# Mutating a nanobody against an SCP2 domain-containing protein

The starting design is a 118-residue nanobody set against an SCP2 domain-containing protein from unclassified Oceanospirillaceae. All structures and binding outcomes here are computed predictions, not measurements.

Target: MLDLEDLFQQMQQRFNAQAAENIEAVFQYNLSDQQAFSCEIKDASCSFKSGVHAAPDIVLTLSSDLIVEIIAGQADAMPAFMEGSIVAEGDLTLAPALASLFANANE

Starting design: EVQLQASGGGLVQPGGSLRLSCAASGITIDFYRMSWYRQAPGKQREVVATIFSSGTTYYQDSVEGRFTISRDMAKNTVYLQMNSLKPEDTAVYFCNARRDAYGREDYWGQGTQVTVSS

Modelled complex:
């Protein structure tokens, strides 16, 4: 159902390089119904790879439908996190940064 | 002062086993993401395995099923059990402790050499 290459392109388009300054981190996205992927942030850039990274800094678990809705602006991450639709583990200081990292041009 | 002391490397034949240890002082490993990295001559350093503060583990694809990361919180020590070793596992192995993505608490140990050769 979800095309990861298309998802990566959409997330890349929303990436805010200024918000990524001084962040060096791997975000692991575990999709409950599909293959996982990771996003490595380094040098104010992000790069995406399918699968599970061996050294994630924060791990996010959510459905593929939810991540598509969030990227499309049809759902908010904070309410989803509060109700348990997104589960986070690891360096939770990165959770507030997510909104600024992938909100370029629309927010 | 934070110190991570890696040991347990050596020369081993293909198919053999080694157990690496990383004894920490100056931090309590329970609160850190602990990882093993390796660097072969002429190559970039790469992550091998990670254990989160929760106990959840992650592995590079090439070592999954052969290597096991673990910890003993009473001894403040992280281990890497390496089984079914292959020549391509030859590298200097480093342990790492990290708590935040801004790099403010990112500690590295000295390396220990692992050589897999017949």
């Amino acid at each position: 159902m979800l095309d990861l290459e298309d998802l990566f392109q959409q997330m890349q388009q929303r990436f805010n390089a200024q918000a990524a300054e001084n962040i060096e981190a791997v975000f692991q996205y575990n999709l409950s119904d599909q293959q996982a992927f990771s996003c490595e942030i380094k040098d104010a850039s992000c790069s995406f790879k399918s699968g599970v990274h061996a050294a994630p800094d924060i791990v996010l678990t959510l459905s593929s439908d939810l991540i598509v809705e969030i990227i499309a602006g049809q759902a908010d991450a904070m309410p989803a996190f509060m109700e348990g639709s997104i589960v986070a583990e690891g360096d939770l200081t990165l959770a507030p940064a997510l909104a600024s990292l992938f909100a370029n041009a629309n927010e | 002062e934070v110190q991570l002391q890696a040991s347990g490397g050596g020369l081993v034949q293909p198919g053999g086993s080694l157990r690496l240890s990383c004894a920490a002082s100056g931090i309590t490993i329970d609160f850190y993401r602990m990882s093993w990295y390796r660097q072969a001559p002429g190559k970039q350093r790469e992550v091998v395995a990670t254990i989160f503060s929760s106990g959840t583990t992650y592995y590079q694809d090439s070592v999954e099923g052969r290597f096991t990361i673990s910890r003993d919180m009473a001894k403040n020590t992280v281990y890497l059990q390496m089984n079914s070793l292959k020549p391509e596992d030859t590298a200097v192995y480093f342990c790492n402790a990290r708590r935040d993505a801004y790099g403010r608490e990112d500690y590295w140990g000295q390396g220990t050499q692992v050589t897999v050769s017949s």

Numbering is sequential along each chain, with no antibody scheme. Residues are the nanobody's unless marked as the target's.

Arg33 in CDR1 and Arg98 in CDR3 form salt bridges with target Asp57. Framework Val47 and CDR2's Thr50, Phe52 and Tyr58 line the target loop leading to that aspartate, while Ser54 and Thr56 hydrogen-bond to target Glu89 on a strand. In CDR3, Ala101 meets target Asp91 and Leu94, and Tyr102 rests against target Ile23.

## Mutant 1

Q: Any predicted binding penalty from A101M?

A: Yes, a penalty. Ala101 touches target Leu94 and hydrogen-bonds through its backbone to target Asp91. With methionine, the nanobody cannot be placed reliably, perhaps because the longer side chain lacks room.

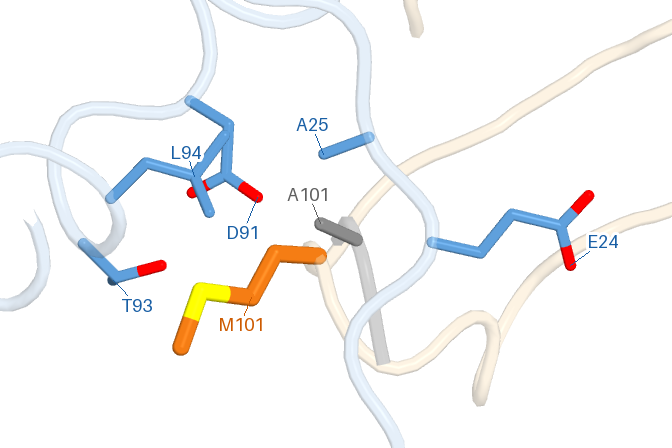
A101M near target Glu24, Asp91 and Leu94, with the old side chain gray, the new one orange and target residues blue. Dashes in these pictures mark polar contacts in a single prediction; the discussion ignores those that don't recur across predictions.

## Mutant 2

Q: Does T28D+D100H retain less predicted affinity than the running best?

A: No, it holds more and becomes the running best. Position 28 in CDR1 makes no lasting contact either way. Asp100 grazes target Asp91, and histidine also brushes target Thr93. Removing a negative charge beside an aspartate may ease repulsion, but neither mutation is tested alone.

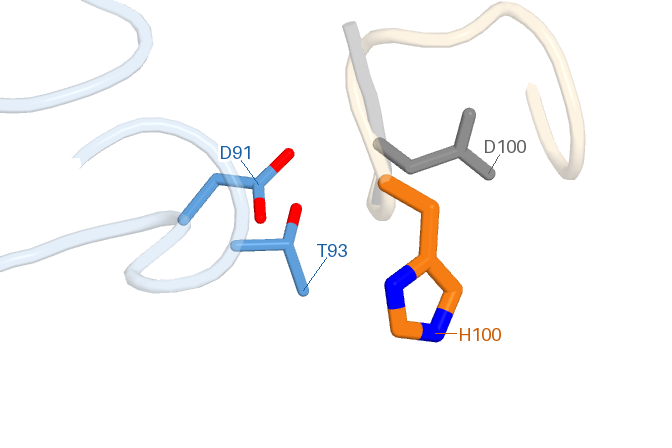
D100H near target Asp91 and Thr93.

## Mutant 3

Q: How does T56R+Y102G look for binding?

A: Unremarkable, with predicted binding about unchanged, so neither is kept. Arg56 replaces a hydrogen bond to target Glu89 with a salt bridge. Gly102 gives up tyrosine's contacts with target Ile23 and Leu94. The effects may cancel, or both may be small.

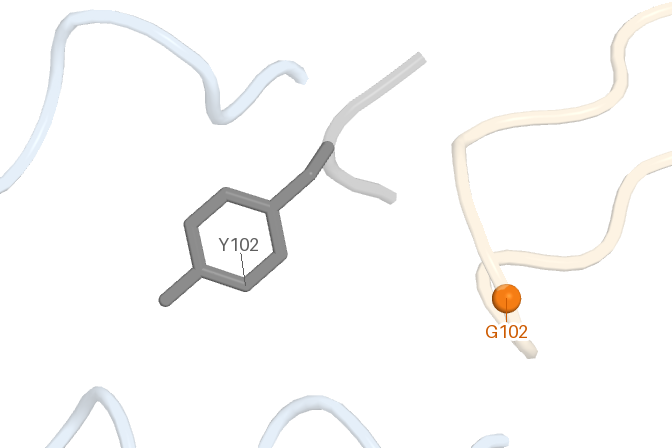
Y102G, with no target residue close enough to draw.

## Mutant 4

Q: Is R33G+Y58K+A101P worth pursuing for binding?

A: No, it is predicted to bind far worse, with no dependable pose. Glycine cannot pair with target Asp57, lysine lacks the ring that lies against target Pro56, and proline has no backbone NH to donate. Any of these could contribute.

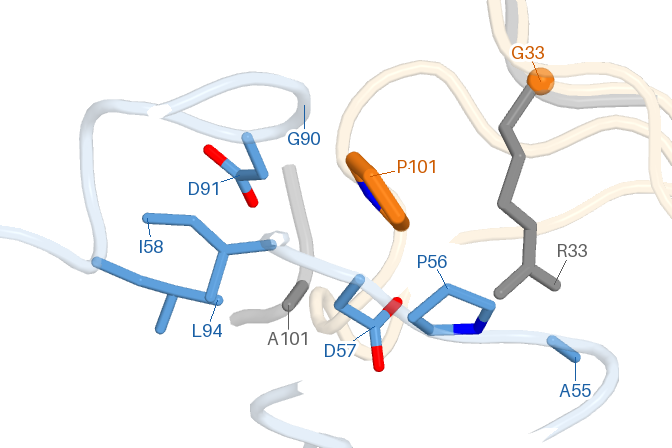
A101P and R33G overlaid on the earlier pose, near target Ala55, Asp57 and Asp91.

## Mutant 5

Q: Any predicted binding penalty from Y58W?

A: Yes, a large one. Tyr58 nestles against target Val52, Ala54, Pro56 and Val59, whereas tryptophan yields no trustworthy complex. Being aromatic is apparently not enough, and the larger ring may fit this patch badly.

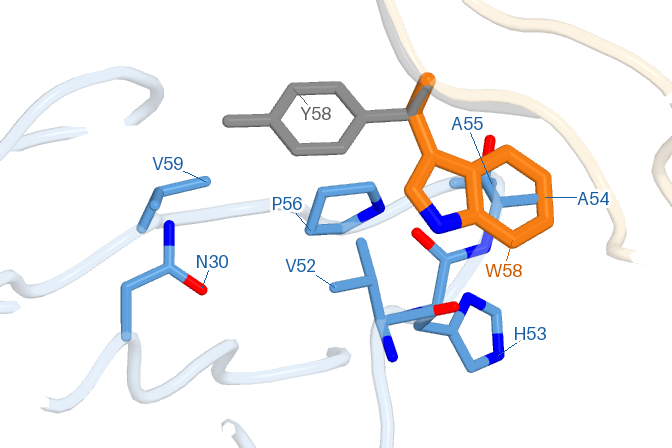
Y58W overlaid on the earlier pose, near target Val52, Ala54, Pro56 and Val59.

## Mutant 6

Q: Does F52T+Y58W retain less predicted affinity than the running best?

A: Yes, far less, and its placement is uncertain. Threonine removes the ring that covers target Pro56, Val59, Glu89 and Gly90. Since Y58W is already very costly alone, threonine's own effect is unknown.

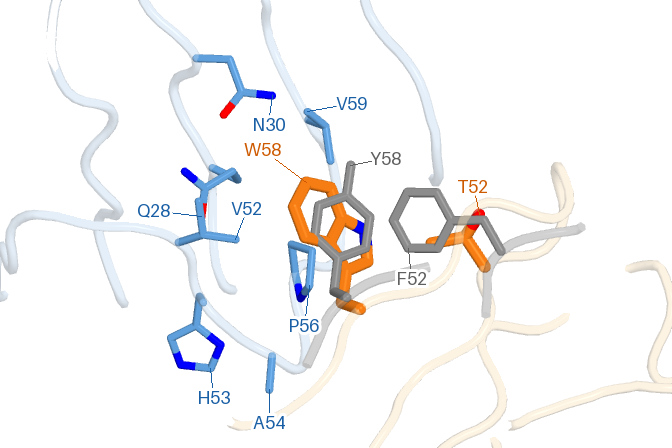
Y58W and F52T near target Val52, Pro56 and Val59.

## Mutant 7

Q: How does A101G look for binding?

A: Much the same in the prediction, so alanine stays. Glycine keeps the backbone hydrogen bond to target Asp91 but loses contact with target Asp57 and Leu94. Alanine's methyl group seems to add little.

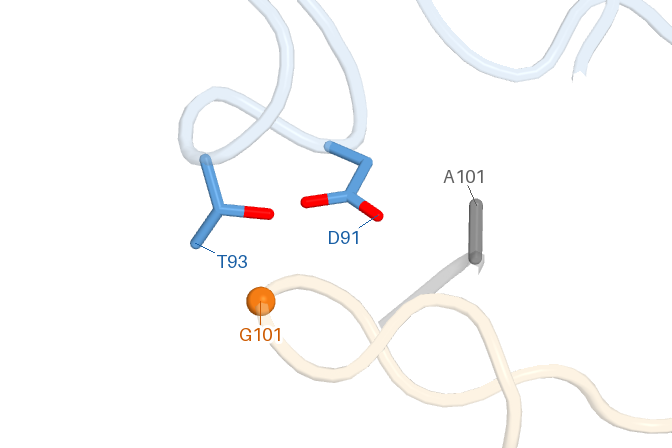
A101G near target Asp91 and Thr93.

## Mutant 8

Q: Is R33S+T50I+T56N worth pursuing for binding?

A: No, modelled binding is far worse, and no convincing pose emerges. Serine cannot reproduce Arg33's salt bridge, and isoleucine lacks the hydroxyl with which Thr50 can bond to target Ala54's backbone. Asn56 also alters a partner of target Glu89, so the blame cannot be divided.

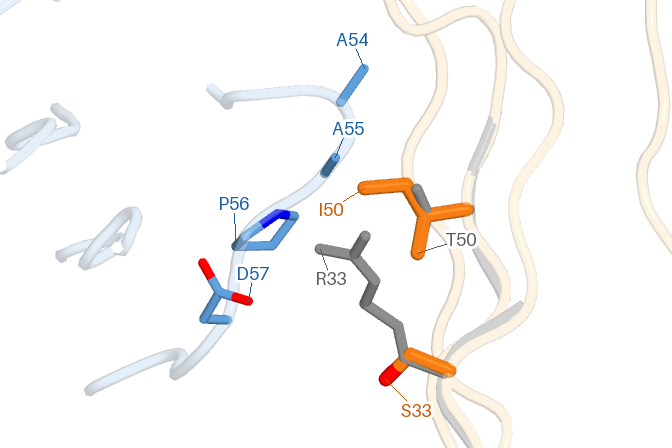
R33S and T50I overlaid on the earlier pose, near target Ala54, Ala55 and Asp57.

## Mutant 9

Q: Any predicted binding penalty from Y58T+A101V+Y102L?

A: Yes, a heavy one, leaving no reliable pose to inspect. Threonine probably covers less of the target loop than Tyr58. Valine also adds bulk beside target Leu94, and Leu102 replaces the ring against target Ile23, so no single cause is established.

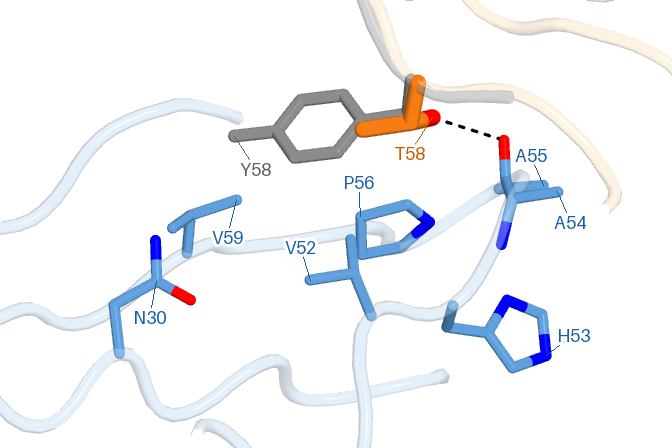
Y58T near target Val52, Ala54, Pro56 and Val59.

## Mutant 10

Q: Does F52L retain less predicted affinity than the running best?

A: No, it holds far more and is carried forward. Of phenylalanine's partners, target Pro56, Val59, Glu89 and Gly90, leucine keeps only the glutamate. Elsewhere, Arg33 settles against target Asp57, and Arg98 trades its hydrogen bond to target Glu24's backbone for a salt bridge with that residue. A smaller hydrophobic side chain may let these charged groups seat better.

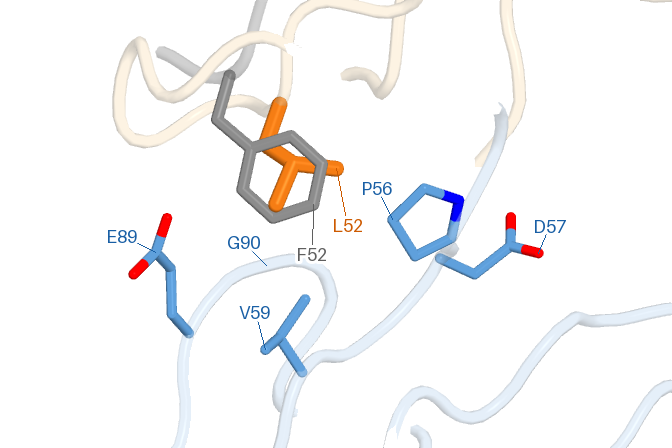
F52L near target Pro56, Val59, Glu89 and Gly90.

## Mutant 11

Q: How does S54V+H100F look for binding?

A: Poor; predicted binding deteriorates. Val54 still touches target Glu89 but loses serine's hydrogen bond. Phe100 keeps its contacts with target Asp91 and Leu94 but loses histidine's bond to target Glu24's backbone. Either missing polar group could account for the decline.

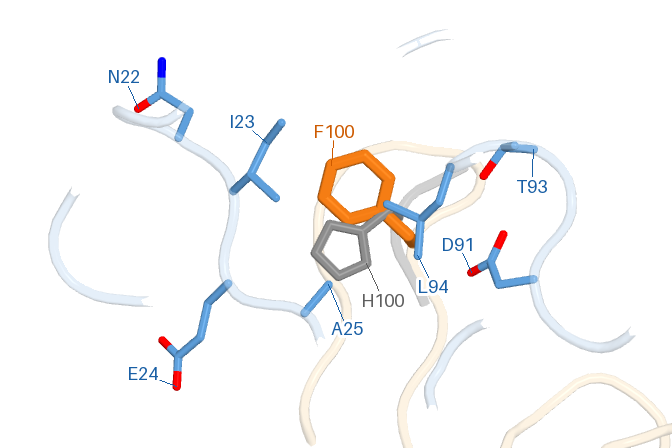
H100F near target Glu24, Asp91 and Leu94.

## Mutant 12

Q: Is Y58N+R99W worth pursuing for binding?

A: No, it is expected to bind far worse. Asn58 gains a hydrogen bond to target His53's backbone but no longer reaches target Val52. In CDR3, Arg99 only skims target Asp91, and tryptophan finds no stable partner. Leu52 and Ser54 also stop pressing against target Glu89. Losing tyrosine's fit is a plausible cause, though R99W may share responsibility.

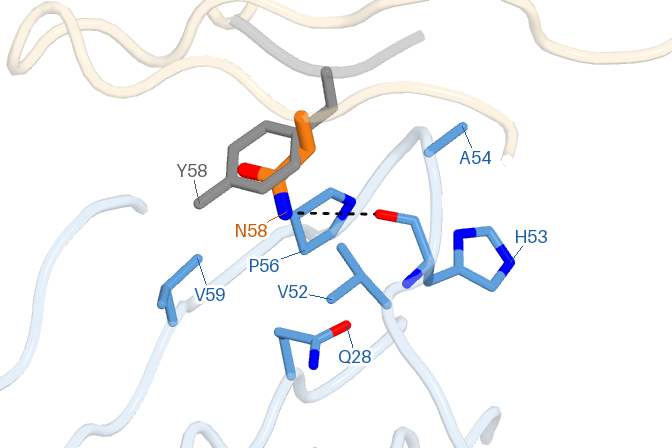
Y58N near target Val52, His53, Ala54 and Pro56.

## Mutant 13

Q: Any predicted binding penalty from R33L+L52R?

A: Yes, a large one. Leu33 still touches target Asp57, but the salt bridge and the hydrogen bond to target Ala55's backbone are gone. Arg52 leaves target Glu89 and bonds to target Pro56's backbone. The new arginine apparently cannot stand in for the old one.

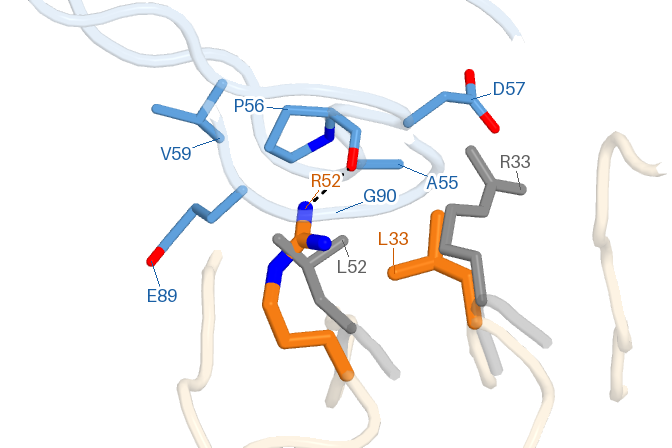
L52R and R33L near target Ala55, Pro56, Asp57 and Glu89.

## Mutant 14

Q: Does S53Q+Y59Q+R104L retain less predicted affinity than the running best?

A: No, it holds more, and all three mutations are kept. In CDR2, Gln53 rests on target Gly90, which serine only grazes, while position 59 stays marginal. In CDR3, Leu104 keeps contact with target Glu24 without arginine's salt bridge. Leu52 now reaches target Pro56 and Gly90, and Arg98 regains its bond to target Glu24's backbone. The combination may seat the loops more snugly.

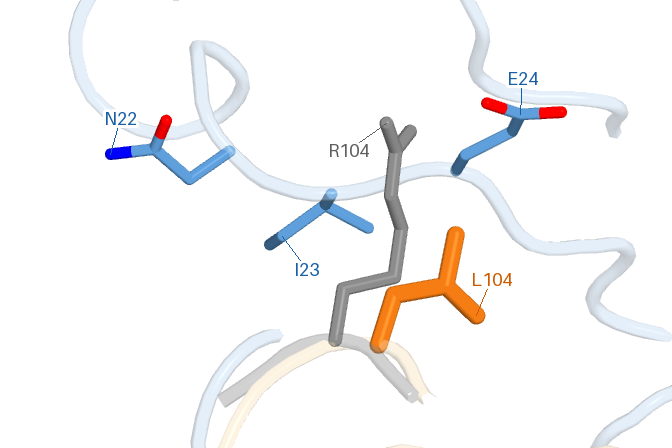
R104L near target Asn22, Ile23 and Glu24.

## Mutant 15

Q: How does I29F+Q53S+L104R look for binding?

A: Poor; computed binding weakens. Position 29 in CDR1 stays off the interface. Ser53 lets go of target Gly90, and Arg104 shifts from target Glu24 to a salt bridge with target Asp91. The recent gains at Leu52 and Arg98 disappear. This suggests that Gln53, Leu104 or both help, although I29F clouds the comparison.

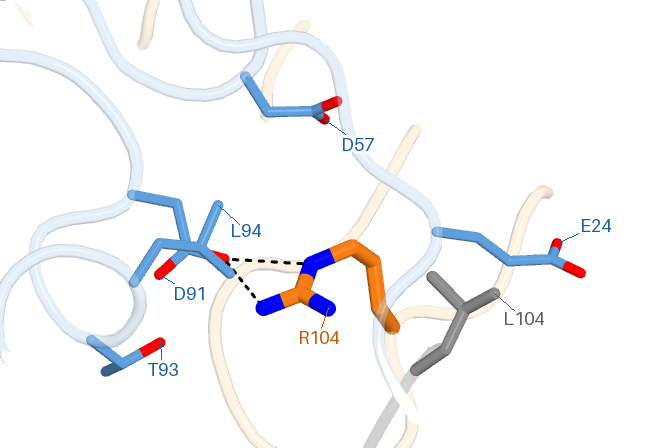
L104R near target Glu24, Asp91 and Leu94.

## Mutant 16

Q: Is A101G worth pursuing on the current running best?

A: Not for binding; the prediction is about unchanged. Ala101 now only brushes the target. Glycine adds a backbone hydrogen bond to target Thr93, while His100 loses a bond to target Asp91 and contact with target Asp57, apparently an even trade.

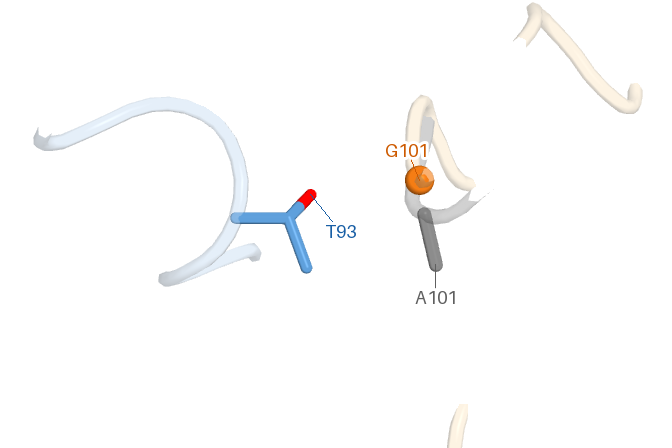
A101G near target Thr93.

## Mutant 17

Q: Any predicted binding penalty from Q59Y?

A: None to speak of, and no bonus either, so glutamine stays. Both side chains make only glancing contact with target Ala54. This reversal suggests that Y59Q contributes little to mutant 14's gain.

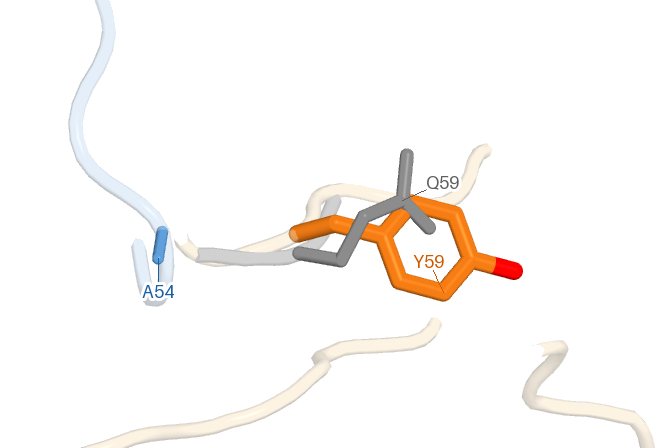
Q59Y near target Ala54.

## Mutant 18

Q: Does R33Y+T50D+R99H retain less predicted affinity than the running best?

A: Yes, far less, with no credible placement. Tyr33 cannot form the salt bridge to target Asp57, Asp50 puts a charge where threonine meets target Ala54 and Ala55, and His99 replaces an arginine near target Asp91. Together they make the nanobody less positive, which probably suits this acidic surface poorly.

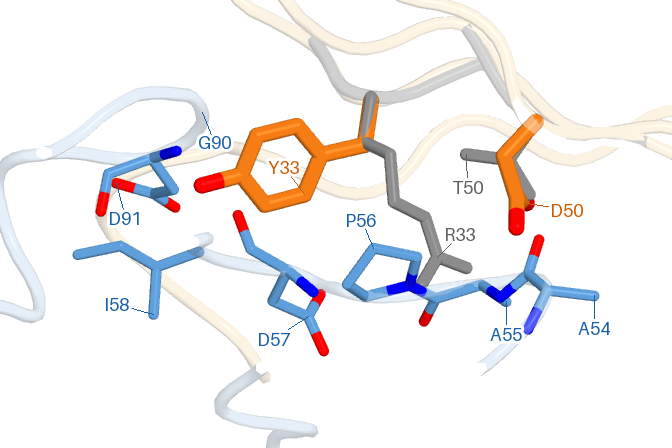
R33Y and T50D overlaid on the earlier pose, near target Ala54, Ala55 and Asp57.

## Mutant 19

Q: How does R33H look for binding?

A: Very poor; predicted binding falls sharply. Histidine bonds to target Asp57's backbone and touches target Gly90 and Asp91, but loses arginine's salt bridge and its bond to target Ala55. Arg98 also loses its salt bridge with target Glu24. This lone mutation suggests that arginine's reach and charge matter more than the added contacts.

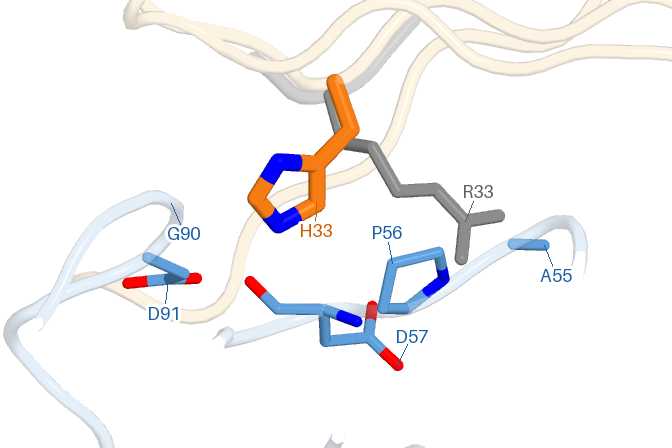
R33H near target Ala55, Asp57, Gly90 and Asp91.

## The overall best

Mutant 14 is the overall best, carrying T28D+F52L+S53Q+Y59Q+D100H+R104L. It is predicted to bind far better than the start, and its interface is modelled with confidence.

Final design: EVQLQASGGGLVQPGGSLRLSCAASGIDIDFYRMSWYRQAPGKQREVVATILQSGTTYQQDSVEGRFTISRDMAKNTVYLQMNSLKPEDTAVYFCNARRHAYGLEDYWGQGTQVTVSS

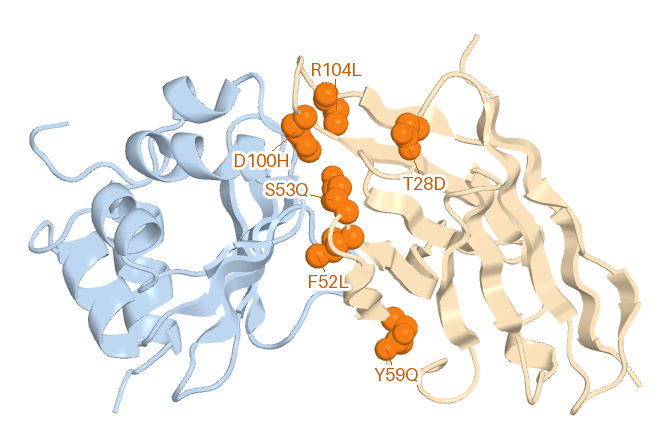
The whole final complex, with the target pale blue, the nanobody pale orange and side chains that differ from the start as orange spheres.

## What this target wants

The predictions favor a binder that meets the target's acidic residues with charge and hydrogen bonds. Arg33 and Arg98 pair with target Asp57, and Arg98 also with target Glu24. Ser54 and Thr56 offer hydroxyls to target Glu89, Thr50 bonds to target Ala54's backbone, and His100 links target Glu24 and Asp91.

Around target Pro56, they favor carefully sized side chains: tyrosine at 58, and leucine over phenylalanine at 52, the clearest single gain. Gln53 and Leu104, like His100, are supported only in combination with other mutations.

They argue against replacing Arg33 or Tyr58, enlarging position 101 beyond alanine, or making positions 54 and 100 both nonpolar. Position 59 accepts glutamine or tyrosine, and position 101 alanine or glycine, with little change in predicted binding.